Side-chain changes in a minibinder against a Streptomyces META domain protein

A methionine projects from one of the β-strands of the target, a META domain-containing protein from an unclassified Streptomyces. Its flexible, nonpolar side chain lies in the patch covered by a 90-residue minibinder.

Target sequence: MSVTCAVLAAAGLSLASASAATPRQVADADLGGVPWVAESITADGERYPAPEGVGLRFDTEAGVVTAHDGCNRLAGLAEADPAAGTVTFGEGMMSTAIACYGQEFQQRFVASLHGTVRAQVTSGTLTLSGADGSVLVLRAGGPGEDYAGSAPPGLATSLR

Starting binder sequence: MYMIFLFRVDEDGNSEFIDVLEDVELSDDLIRAELLEPAKESVGDEGGNYYALLRNKDTDKVYLVIFINVDFEDEDAEGEVEIDPDARLV

Predicted starting complex, target first:
Amino acid sequence: MSVTCAVLAAAGLSLASASAATPRQVADADLGGVPWVAESITADGERYPAPEGVGLRFDTEAGVVTAHDGCNRLAGLAEADPAAGTVTFGEGMMSTAIACYGQEFQQRFVASLHGTVRAQVTSGTLTLSGADGSVLVLRAGGPGEDYAGSAPPGLATSLR
Amino acid sequence: MYMIFLFRVDEDGNSEFIDVLEDVELSDDLIRAELLEPAKESVGDEGGNYYALLRNKDTDKVYLVIFINVDFEDEDAEGEVEIDPDARLV
Repeated sequence: MSVTCAVLAAAGLSLASASAATPRQVADADLGGVPWVAESITADGERYPAPEGVGLRFDTEAGVVTAHDGCNRLAGLAEADPAAGTVTFGEGMMSTAIACYGQEFQQRFVASLHGTVRAQVTSGTLTLSGADGSVLVLRAGGPGEDYAGSAPPGLATSLR
Repeated sequence: MYMIFLFRVDEDGNSEFIDVLEDVELSDDLIRAELLEPAKESVGDEGGNYYALLRNKDTDKVYLVIFINVDFEDEDAEGEVEIDPDARLV
């Protein structure tokens, strides 16, 4: 009977409802305090793989981001809006100025930390999508991969 | 007015974000001397190695200030404080 078929489809619908449920929302607990490790940036239709040592970390209670671009330490304001699924970066990141060569990814990485971006966390992967269509993909880092918590190599040497 | 990010550096060269201070009044020519008091509340009584990234919110001038072996609880004790003029906004 059509009502019986609709009930069976509703049972399948409830499975789809449970499994395809709410789009992922960026919550403070999902975003903040995680040592994110950069994996790639897609920009201008091209994918740029991240070199080792590039990462960021949000402190969502303080409204800040700290980062390491493989060479320099960066810091700036970053306000997460879990309801909108966005992060809004302050006007400009402060950066150390250690000279490093061959860091093409560095420029793209820093550029992705501007304006308001869509932030999505799925299975330990963070995706930051800018209004210009650029996409920075990061994974949750393991032990020894808290790059945003490391001093730049030159600065660490100078402080010893 | 300055915005200030503070970091601690351990003996292995790892840095840890400590705090952000907003709207701190500092004289441009006395940053070295005047930064110690506002930093003290965030750093506490643990002497050591630290650095700060400072932004003058009116001019967007950025400074990297390095504190080597500094005791923030003793205003008369001086570690080495260096200022890097090449720090920048990006």

All structures and all shifts in binding described here are computed, and none has been checked by experiment. In the starting model, the methionine, target M94, is surrounded by binder F5, L53, R55, V62 and L89. The binder's second and sixth strands also form backbone hydrogen bonds with the target. Each design alters the best design so far, initially the starting binder.

The first change is R55→K, and the predicted hold on the target is neither tighter nor looser. On the binder's third strand, arginine donates a hydrogen bond to the backbone of target E91 and rests against M94. Lysine keeps only the M94 contact, which suggests that the bond contributes little. The change is not kept.

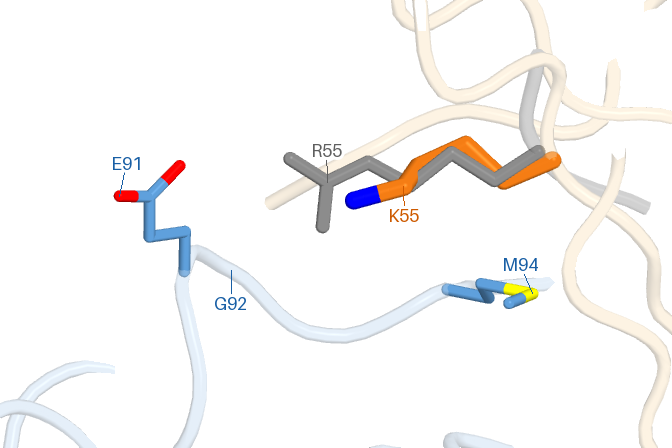
R55→K beside target E91, G92 and M94, with the old side chain in gray, the new one in orange and target residues in blue. Here and below, any dashes link polar atoms that lie close in one sampled model; the description keeps to bonds found in a majority of the models.

With M3→L/V90→I in place, predicted binding stays level. Leucine on the first strand retains target L77 and adds M94. The terminal isoleucine keeps target M93, S95 and V110 and reaches L74, but its backbone loses a hydrogen bond to H114. These conservative nonpolar exchanges are not carried forward.

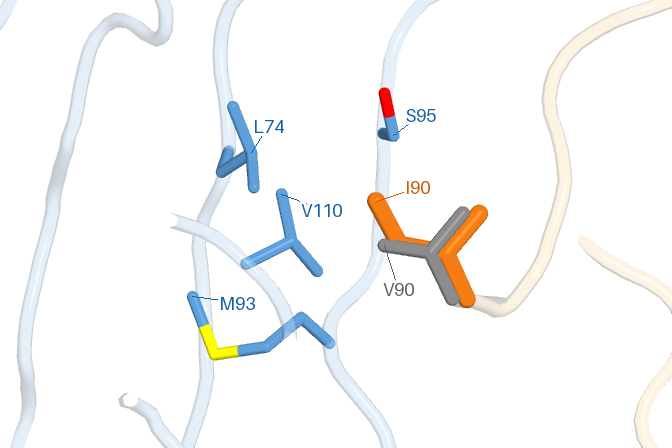
V90→I among target L74, M93, S95 and V110.

Judged against the starting binder, the F5→L design has a modelled hold that is neither firmer nor looser. Leucine at this first-strand position covers the same target residues as phenylalanine: V64, A75, G76 and M94. Binder L89 slips off M94 without evident cost. An aromatic ring appears dispensable here, although F5 stays.

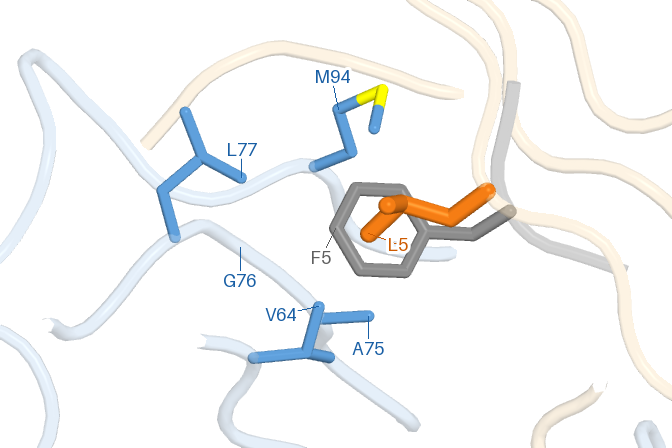
F5→L facing target V64, A75, G76, L77 and M94.

Carrying L53→F, the binder is predicted to bind more strongly. Leucine on the third strand meets only target M94, whereas phenylalanine also reaches R73, A75, S95 and T96. Binder S15 gains contact with target G149, and binder L89 loses M94. The broad ring probably fills space that leucine leaves open, and this becomes the best design so far.

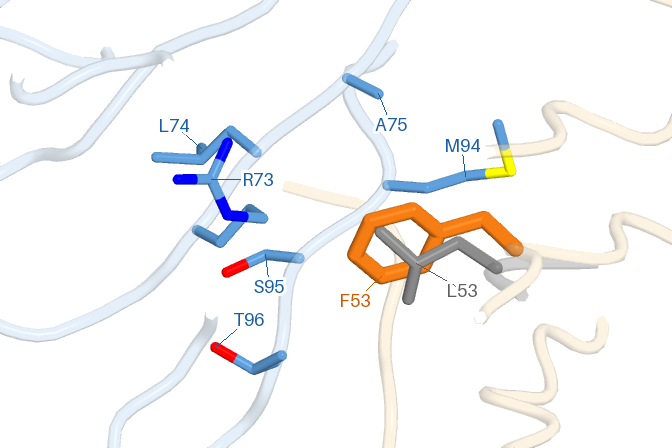
L53→F with target R73, A75, M94, S95 and T96.

The next change is R55→M/A87→G, and the computed hold is far looser. Methionine stays against target M94 but cannot bond to E91, while loop position 87 only grazes target S95 before and after. Binder Y51 also stops resting against target R73. Since lysine lost the E91 bond harmlessly, that loss is an unlikely cause. Glycine may make the loop too mobile, but the two changes cannot be separated, and both are dropped.

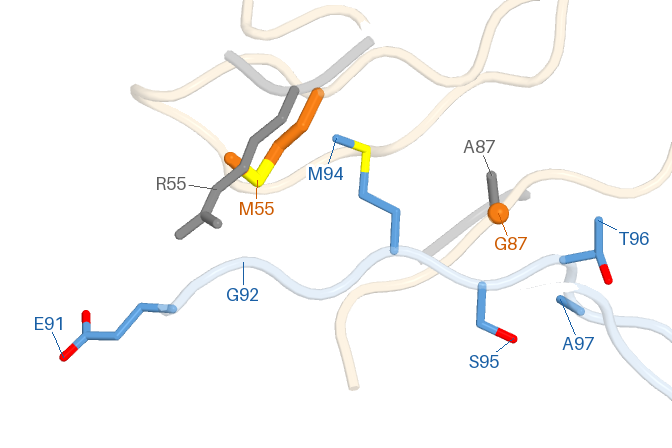
R55→M/A87→G near target E91, M94, S95 and A97.

With G13→V/Y51→W in place, binding is expected to stay level. Valine on the second strand preserves the backbone bond to target A151 and adds contact with A156 and L159. Tryptophan on the third strand lies against target R73, P152 and L155, as tyrosine does, but lacks its hydrogen bond to R73. Gains and losses may cancel, and neither change is retained.

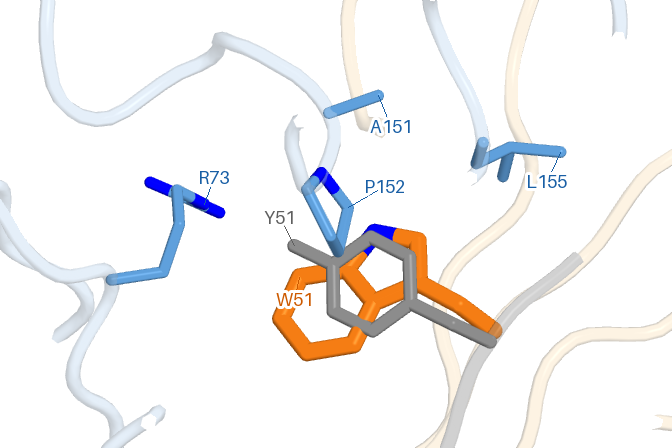
Y51→W beside target R73, A151, P152 and L155.

Against the best design so far, N14→D gives a predicted hold of about equal firmness. Either side chain on the second strand merely brushes target G149, so the new charge has little to act on. Asparagine remains.

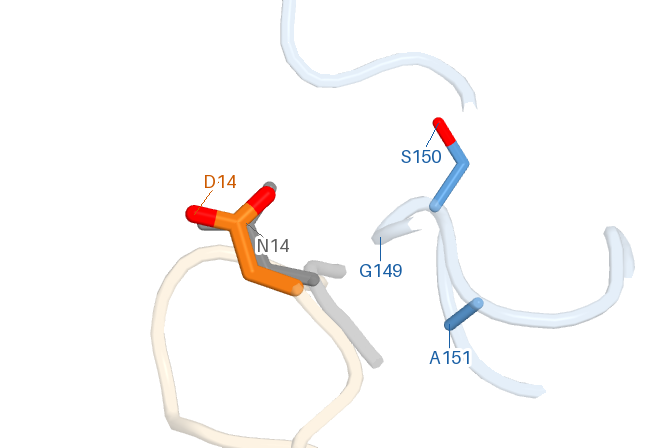
N14→D near target G149, S150 and A151.

Carrying I66→Y, the binder is predicted to bind much as before. Isoleucine on the fourth strand touches target L155, and tyrosine extends to P152 and G154 as well, while binder S15 eases away from target G149. The wider coverage brings no clear benefit and is not adopted.

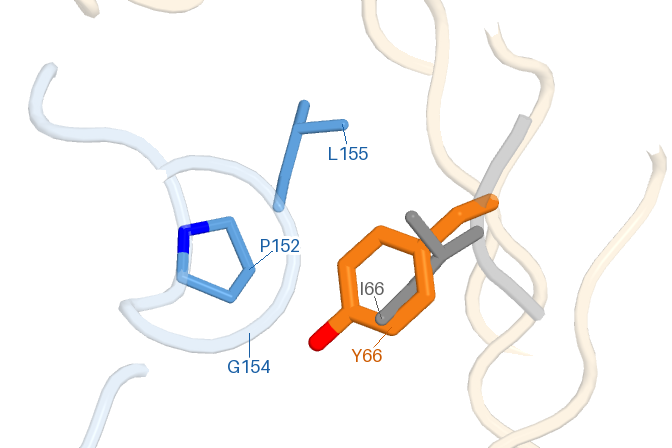
I66→Y with target P152, G154 and L155.

The next change is L54→F/R55→G, and the predicted hold is tighter. Both third-strand positions lose contact. F54 has no stable target partner where leucine skimmed M94, and glycine gives up the bond to target E91 and most of the M94 contact. Elsewhere, binder M3 reaches M94 and binder S15 hydrogen-bonds to target R73, while binder F53 leaves R73. These contacts do not readily explain the gain. The sheet may settle differently, but neither change can be credited alone. Both join F53 in the best design so far.

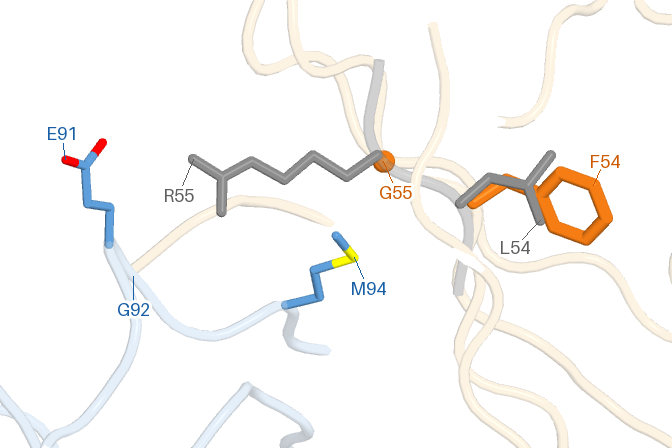
L54→F/R55→G near target E91, G92 and M94.

With D86→Y in place, computed binding is essentially unchanged. This loop position lies at the fringe of target A97 with either side chain, apparently leaving the ring no surface to cover. Aspartate is kept.

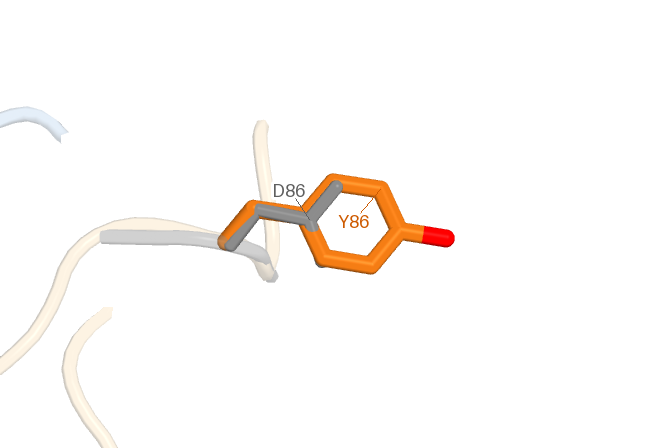
D86→Y, with no target residue near enough to be drawn.

Judged against the best design so far, the F5→Q/F17→K design has a far looser predicted hold. Beforehand, binder F5 covers target V64, A75, G76, L77 and M94, and binder F17, on the second strand, lies over target D59, A62 and V64. The variant cannot be placed reliably, so its contacts are unknown. Replacing both rings with polar side chains plausibly strips this patch of its nonpolar cover, and the pair is discarded.

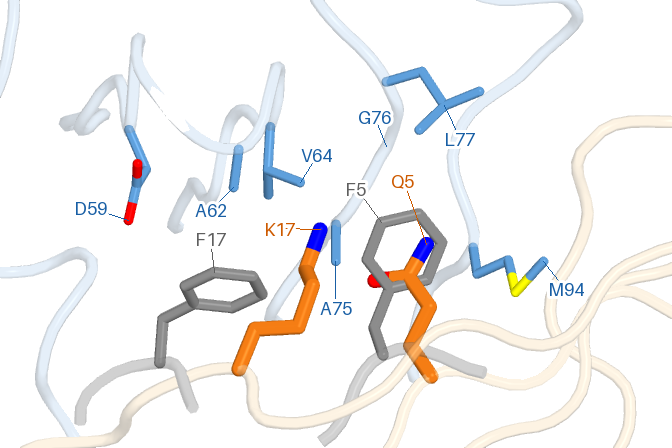
F5→Q/F17→K laid onto the earlier design's pose, near target D59, A62, V64, A75 and M94.

Carrying F5→N alone, the binder is predicted to be much weaker. Asparagine retains only target A75 from the ring's footprint. Binder M3 loses target M94 and binder S15 loses its bond to target R73, and a new backbone bond from binder D86 to target A97 does not compensate. Because leucine was tolerated earlier, the position seems to need nonpolar bulk, and F5 stays.

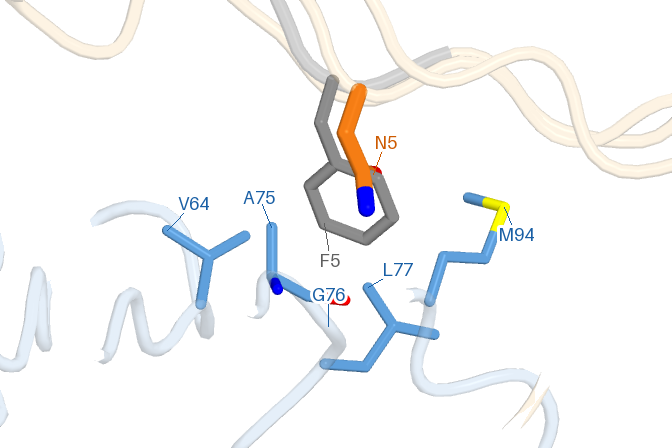
F5→N facing target V64, A75, G76, L77 and M94.

For the change V20→L, the modelled hold is neither tighter nor looser. The longer side chain on the second strand keeps target V64 and adds L77. Either aliphatic residue appears adequate, and valine is retained.

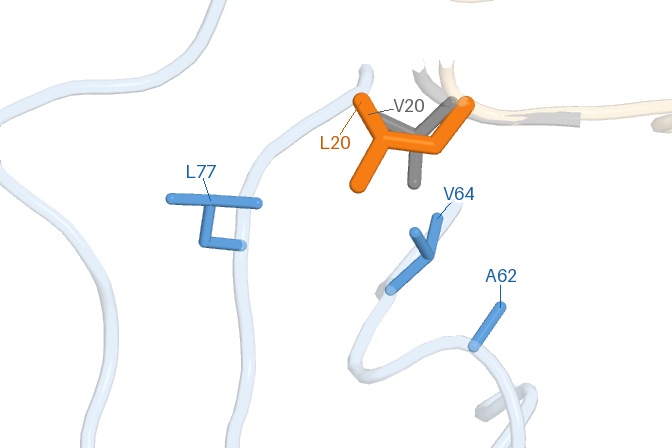
V20→L beside target A62, V64 and L77.

With M3→W/L64→D in place, predicted binding falls sharply, and no dependable arrangement of the complex emerges. Binder M3 previously lay against target L77 and M94, while binder L64, on the fourth strand, only just reached target T96. Tryptophan may be too bulky, or aspartate, charged and poorly suited to strands, may disturb the binder's sheet. The cause is unresolved, and both changes are dropped.

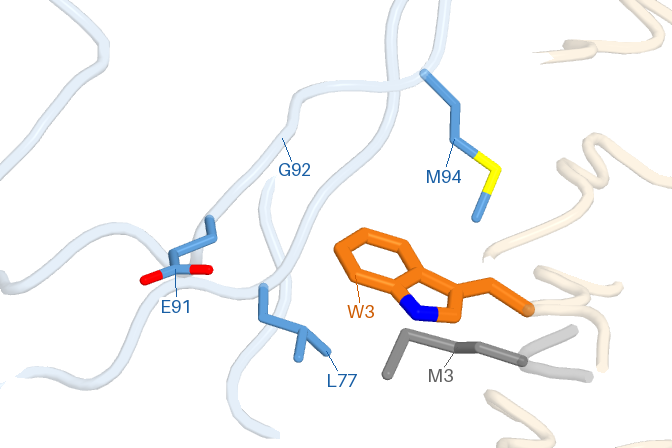
M3→W near target L77, E91, G92 and M94.

Compared with the best design so far, E82→S is expected to hold about as firmly. Neither side chain at this fifth-strand position makes lasting contact with the target, consistent with the neutral result. Glutamate remains.

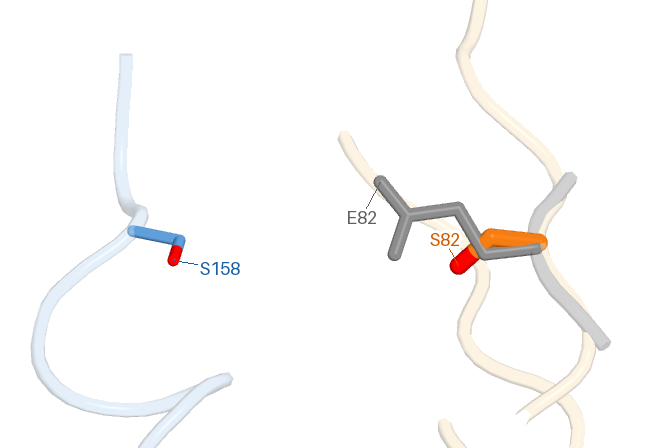
E82→S with target S158.

Carrying F5→N/V90→I, the binder is predicted to bind far more weakly. Asparagine again touches only target A75, and isoleucine again gains target L74 while losing the bond to H114. F5→N causes a large loss by itself, so it is the likely cause here, and the terminal change does not rescue it. Neither is kept.

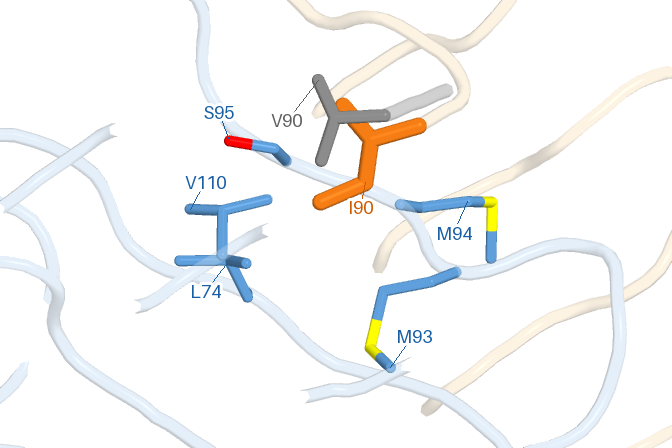
V90→I among target L74, M93, M94, S95 and V110.

The best design overall carries L53→F/L54→F/R55→G. It is predicted to bind far better than the starting binder, and its interface is modelled with confidence.

Final binder sequence: MYMIFLFRVDEDGNSEFIDVLEDVELSDDLIRAELLEPAKESVGDEGGNYYAFFGNKDTDKVYLVIFINVDFEDEDAEGEVEIDPDARLV

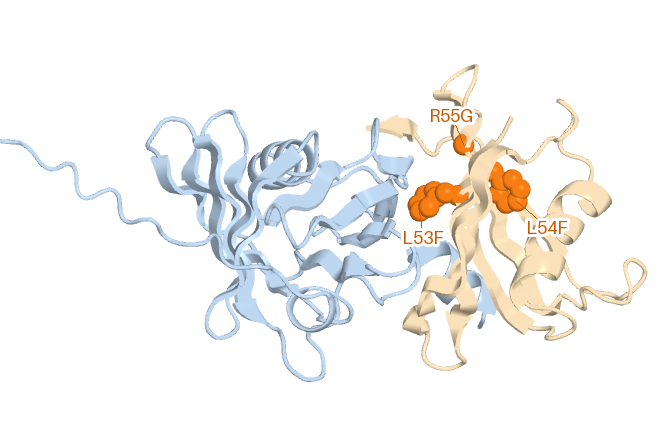
The final complex, with the target in pale blue, the binder in pale orange and the side chains that differ from the start as orange spheres.

The predictions favor nonpolar cover over target M94 and the neighboring V64, A75 and L77. Binder position 5 calls for a hydrophobic residue, phenylalanine or leucine, and position 53 does better with phenylalanine than with leucine. Binder M3, F17 and V20 complete this cover, while F54 and G55 are favored as a pair despite making little direct contact. Around this center, the model retains backbone bonds from binder G13 and S15 to target A151 and G149, and from binder R88 and V90 to target S95 and M93, with the hydroxyls of binder S15 and Y51 engaging target R73.

Extra bulk at binder positions 20, 66 and 86 offers no predicted gain. The clearest thing to avoid is a small polar residue at position 5, and the predictions also disfavor the pairs F5→Q/F17→K, M3→W/L64→D and R55→M/A87→G.